A lone phenylalanine is the only aromatic residue in this largely helical site on an HPt domain-containing protein from Tessaracoccus. Leucines and a methionine extend the nonpolar surface, while arginines and acidic residues supply charged patches. The binder is a 66-residue minibinder. All structures and outcomes here are computed predictions, and none has been measured.

Target sequence: MSTVPVLDARVLGRLGDDLGDPVLLCTFVDRYADLLQSRIARVEHALAAHDLEDWHDAALSLRTSSAMAGAAALAELVSELQETVEENPLADVAWLCNDKLSSAILELKVLAEETNARLRAFVEGVTERTSRGQSPWSPA

Starting binder: QEDEEEEREDTKDEKFEKKENFIRSLLRQLKKSKGGDKREALELIEEIFDSDEEDFEQLFRRFRRR

Predicted structure:
């Protein structure tokens, strides 16, 4: 079932290649991790308030930042939630099951904790490999 | 009115792809630039992540012409 990893280090490796600077890569990763909980809170608030406009912005922000950070499973989960909401627009579907919404938000929060743990380990690995003169984000 | 834009709303996937591709194009330009500019560009990318649709479209139009 899960062919989508929690953290796809290949994505971060490509970003690191583009940046050419392991300090900048780690800065990006640390900032993503720092903001992740607030981005999830925005999604939760928009859904609870039935604020469709803010929901679209919040979901896009979380999905795009997660995809760029290599948080593939989290990005996929947001995409699935977007499809669910599109099938049952907030304004038109007061029946949208609170259990589904609560379950999806719980899933996001649980996955976010694991994602941040993996990102901290990734940053530690980059620091360690850089100090040895190795490729910071992929084995050479 | 916004007649120059598409007649329909972009789908969630199209909006995602547009924003992601824009960020990637910025990163490609930075690959050829100096280190100090890269830090500032990362800050811009962070702003793009959280930009609402209106702000993103204004940013996108500004950079399209270059």

The binder initially meets the target mainly through its second helix (K12 to K31) and third helix (K38 to D50). Each variant is built on and compared with the parent sequence, meaning the best design so far.

With L27A+D50E, predicted binding deteriorates. Binder L27 rests against target L15 and D18, whereas alanine contacts L19 instead. E50 keeps the aspartate's links to target R39 and S61 and adds a salt bridge to R42. Lost nonpolar packing may outweigh that addition, as may binder K38's lost hydrogen bond to the L19 backbone.

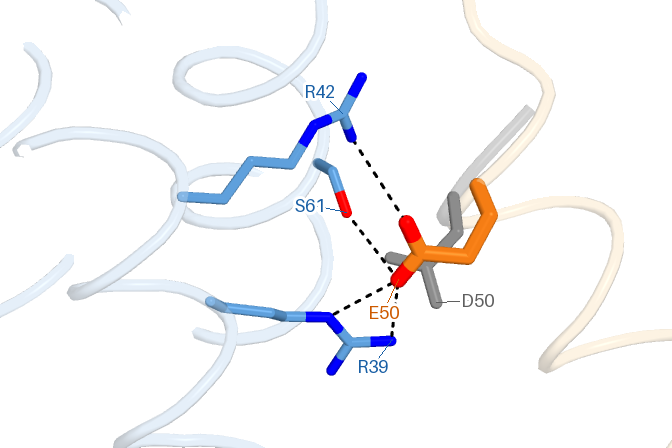
D50E beside target R39, R42 and S61, with the old side chain gray, the new one orange and target residues blue. In every panel, a dashed line is a polar contact in that particular model; the text follows the consensus of the predictions, so the two can differ.

The binder is changed by K12F+F49M+F56H, and the prediction is impaired binding. Phenylalanine at 12 gives up the lysine's salt bridge to target E83, retaining only Q82. M49 covers the same target residues as F49 (F28, T64, S65 and M68) but loses a backbone hydrogen bond to S61. Binder position 56 makes no lasting contact either way.

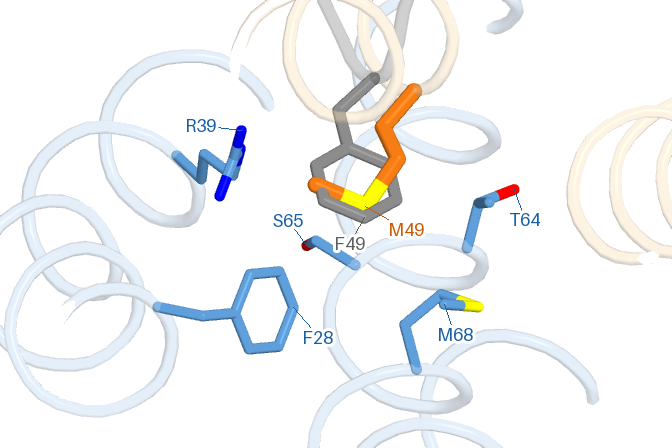
F49M with target F28, R39, T64, S65 and M68.

The K12L+D13Y+D50Q variant is expected to lose much of its affinity. It has no reliable placement on the target. All three substitutions remove charges that paired with the target, at E83, R63 and R39 respectively, which is a plausible cause.

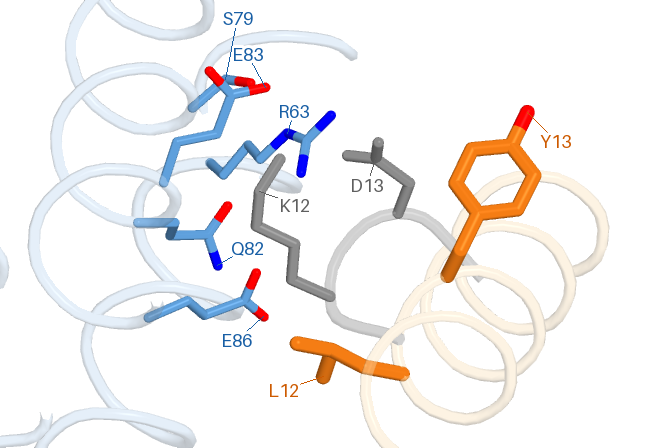
K12L and D13Y laid onto the parent's pose, near target R63, Q82, E83 and E86.

Put simply, K12E+K19A makes the modelled binder stick far less tightly. E12 finds a hydrogen bond to target H56, but loses the E83 salt bridge and brings negative charge near E86. A19 is too short to reproduce the lysine's packing against target L60 and T64.

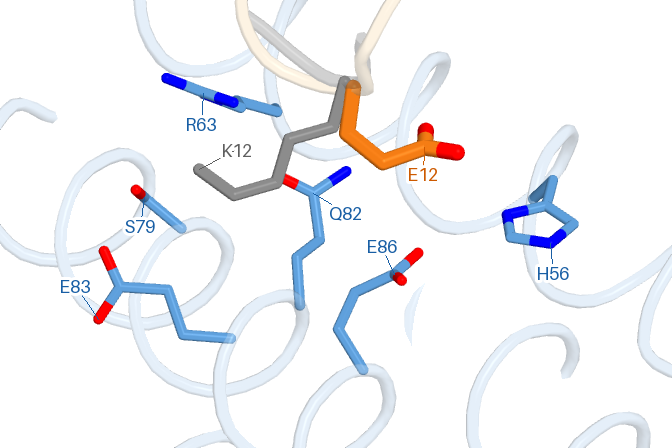
K12E among target H56, R63, Q82, E83 and E86.

For R24H+K38M+D50G, predicted binding deteriorates sharply. The binder adopts a different pose, in which none of the new residues holds a contact. Binder R24 only grazed the target, so the likelier losses are K38's contacts with target L19 and L24 and D50's with R39 and S61.

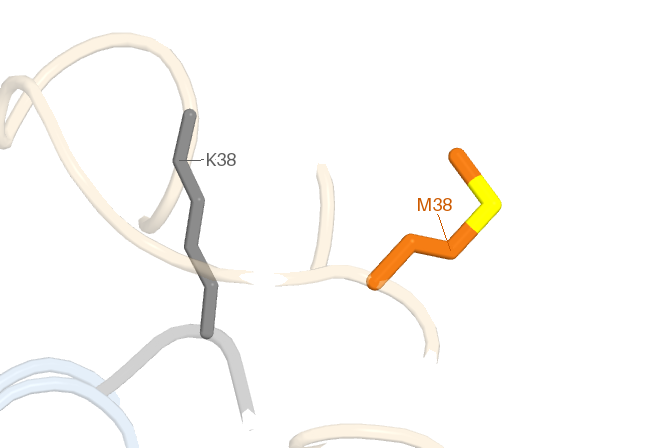
K38M with the old binder laid onto the new pose and no target residue close enough to draw.

The binder takes L42I+E46D+F49I, and what follows is a predicted enhancement. I42 keeps target F28 and trades L24 for T27. Binder E46 merely lay against target R31, while the shorter D46 forms salt bridges with R31 and R39 and contacts L35. I49 covers less surface than phenylalanine, but sits against target S61 and S65 and keeps the backbone hydrogen bond. The credit cannot be divided, and all three pass into the new parent sequence.

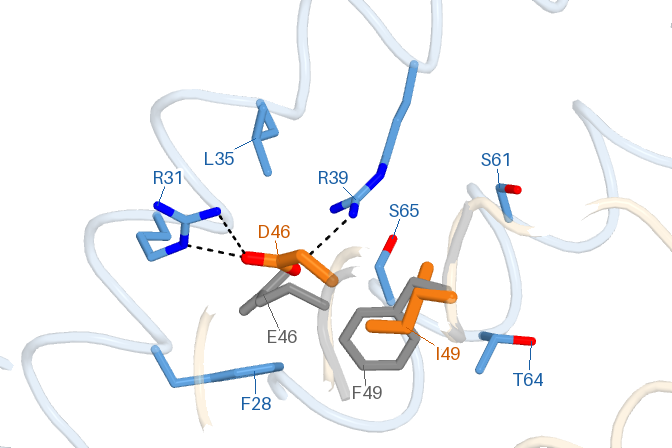
F49I and E46D with target F28, R31, L35, R39, S61 and S65.

The D46V+E53P variant is expected to lose affinity. Valine gives up both arginine salt bridges, although binder E43 now pairs with target R31. Proline removes the slight contact of binder E53 with target D57 and may disturb the fourth helix.

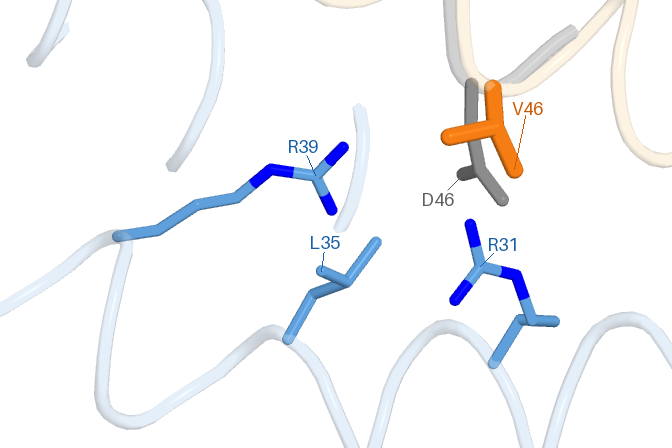
D46V beside target R31, L35 and R39.

E20M+I23F+E53P leaves the modelled binder sticking about as tightly as before. Both M20 and F23 keep target M68, adding A67 and L15 respectively, while P53 stays off the target. Lost polar contacts with target D17 and D18 may offset the extra packing. The parent sequence stays.

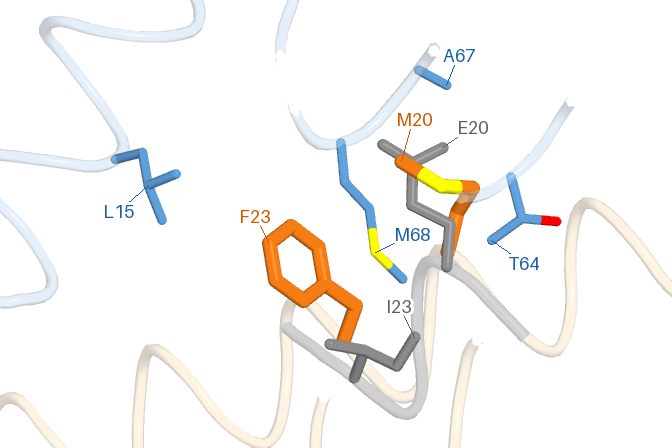
E20M and I23F against target L15, T64, A67 and M68.

With L27V+D46V, predicted binding improves. V27 lies against target D18 and L19, as leucine does in the parent. V46 again forfeits its salt bridges, and binder E43 again takes up target R31. The contacts do not explain the gain, but the aspartate appears dispensable, and the earlier loss with D46V may depend on its partner substitution. Both valines are carried forward.

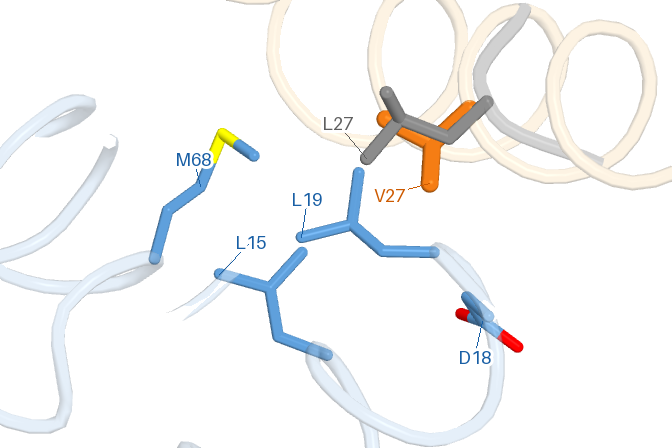
L27V beside target L15, D18, L19 and M68.

The binder is changed by R8E+K19A+E53P, with severe predicted impairment. Position 8 has no stable contact before or after. A19 again nearly loses target L60 and T64, suggesting that the lysine's long hydrocarbon stem matters. P53 contacts target L60, but lacks the hydrogen bond that E53 now makes with D57 through a backbone atom.

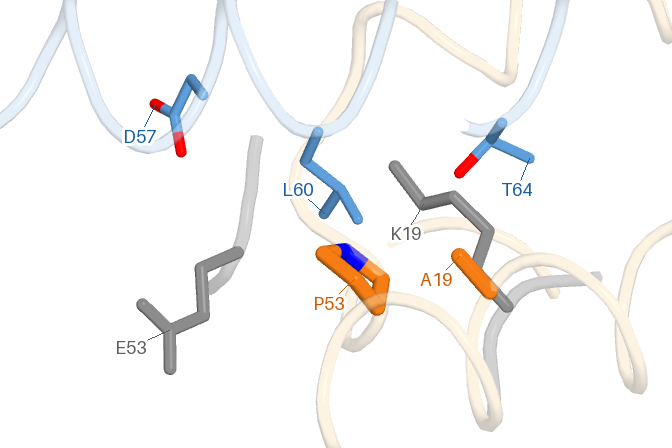
K19A and E53P near target D57, L60 and T64.

The K12R+F16W+E43V variant is expected to lose affinity heavily. No dependable pose emerges. Arginine preserves the charge at 12, but tryptophan may be too large for F16's seat on target R63, T64 and A67, and V43 cannot form a salt bridge with R31.

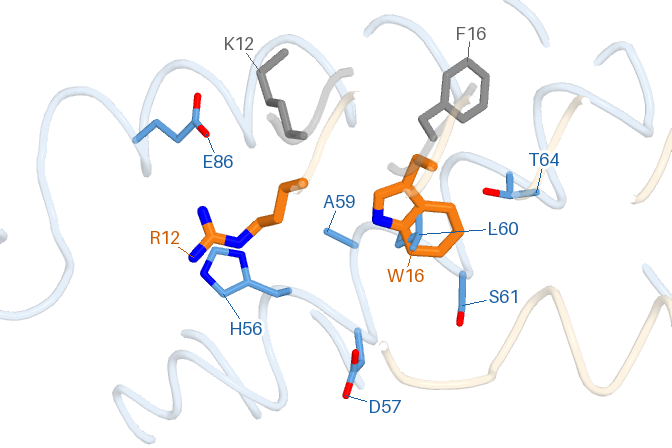
K12R and F16W laid onto the parent's pose, near target H56, L60, T64 and E86.

In short, E20M+I49L+E53P makes the modelled binder stick less tightly. M20 settles onto target T64, A67 and M68, and L49 reaches T64 and M68, which isoleucine does not. However, the hydrogen bonds from binder E53 to target D57 and from binder D50 to target S61 disappear. Broader packing seems not to repay them.

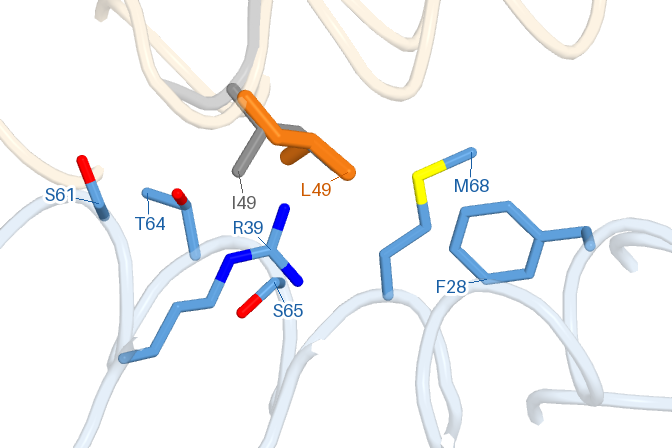
I49L with target F28, S61, T64, S65 and M68.

For F16E+R28P+K38R, predicted binding deteriorates greatly. The complex cannot be placed with confidence. Glutamate replaces a ring that packed on target R63, T64 and A67. Proline removes binder R28's salt bridge to target D18 and probably strains the second helix. K38R, next to target L24 in the parent, is chemically the mildest change.

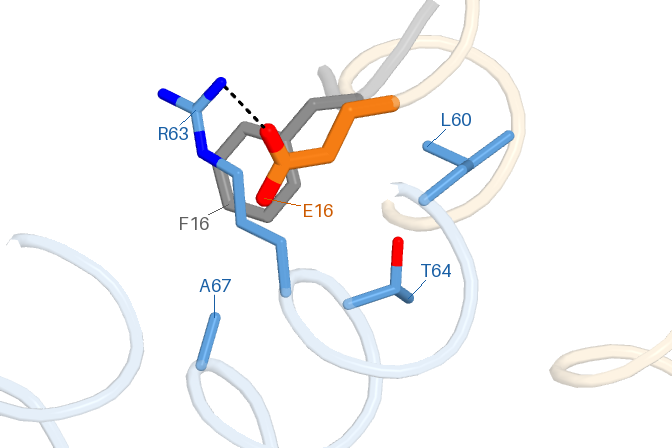
F16E beside target L60, R63, T64 and A67.

The binder takes D52E+R66Q, and the computed result is impairment. The longer E52 brings its charge close to target D57, where repulsion is likely, and binder E53 loses its hydrogen bond to that residue. Position 66 has no lasting contact in either form.

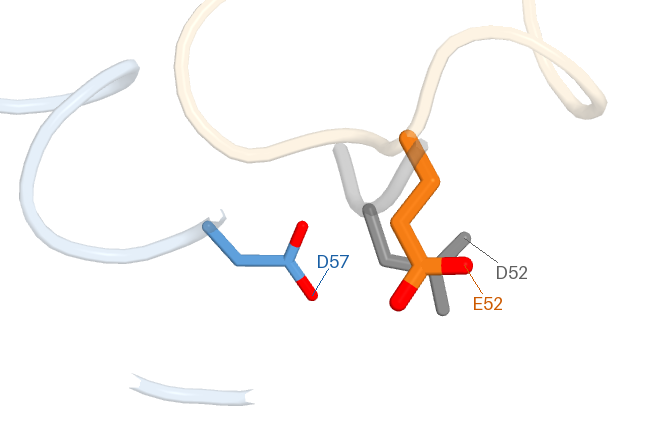
D52E beside target D57.

The K12L+E43K+I49R variant is expected to lose a great deal of affinity. Its placement is unresolved. Judging from the parent, L12 cannot pair with target E83, K43 would face the like charge of R31, and R49 would push a charge against F28.

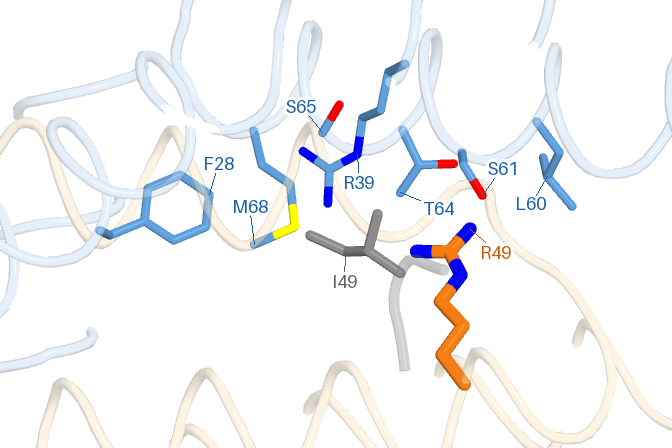
I49R laid onto the parent's pose, among target F28, R39, S61, S65 and M68.

Put simply, R24Y+K31E+D52L makes the modelled binder stick much less tightly. Again there is no trustworthy pose. Binder R24 and D52 only brush the target, but K31 hydrogen-bonds to the backbone of target D17 and lies along D18, L19 and G20. Glutamate probably suits that acidic stretch poorly.

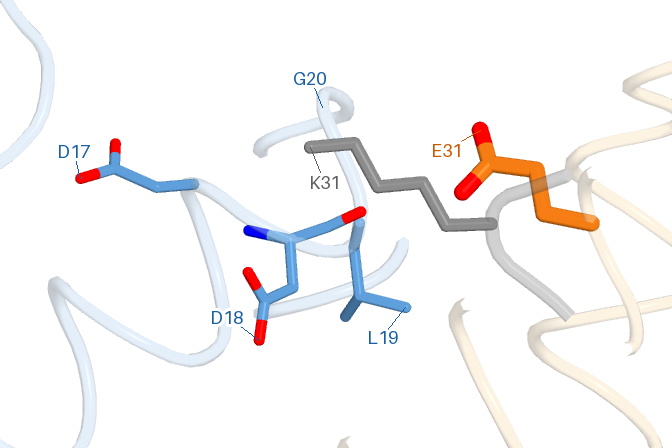
K31E beside target D17, D18, L19 and G20.

With F16W+K19T+E43W, predicted binding deteriorates severely. No credible pose is found. The substitutions enlarge the ring that sat on target T64, shorten the side chain that reached L60, and remove the acidic partner of R31. Any of these could be responsible.

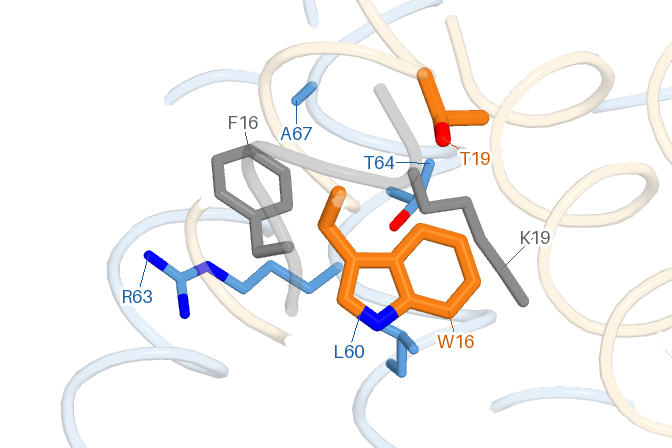
F16W and K19T laid onto the parent's pose, near target L60, R63, T64 and A67.

The best design overall differs from the start by L27V+L42I+E46V+F49I. It is predicted to bind better, and its modelled interface is confident.

Final binder: QEDEEEEREDTKDEKFEKKENFIRSLVRQLKKSKGGDKREAIELIVEIIDSDEEDFEQLFRRFRRR

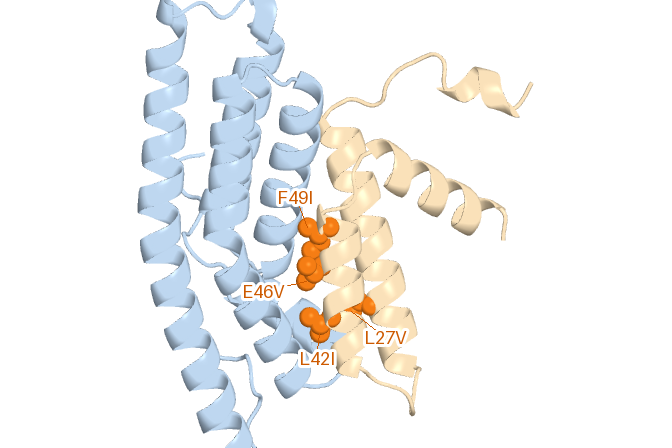
The final complex, with the target pale blue, the binder pale orange and side chains changed from the start as orange spheres.

The predictions favor compact, branched nonpolar side chains at the center: binder I42, I45 and I49 around target F28, I23 on M68, and V27 against D18 and L19. They also favor phenylalanine at binder 16, over target R63, T64 and A67, and lysine at 19, along L60 and T64. Every variant altering either of those two fares far worse.

Around this core, the modelled target prefers matched charges: binder K12 with target E83, D13 with R63, R28 and K31 near D18, E43 with R31, and D50 with R39 and S61. Position 46 does not need a charge when E43 pairs with R31. The predictions argue against acidic side chains reaching toward target D18, D57 or E86, positive charge facing R31 or F28, and extra bulk gained at the expense of hydrogen bonds to S61 and D57. Because every variant combines substitutions, these preferences for individual positions remain inferences.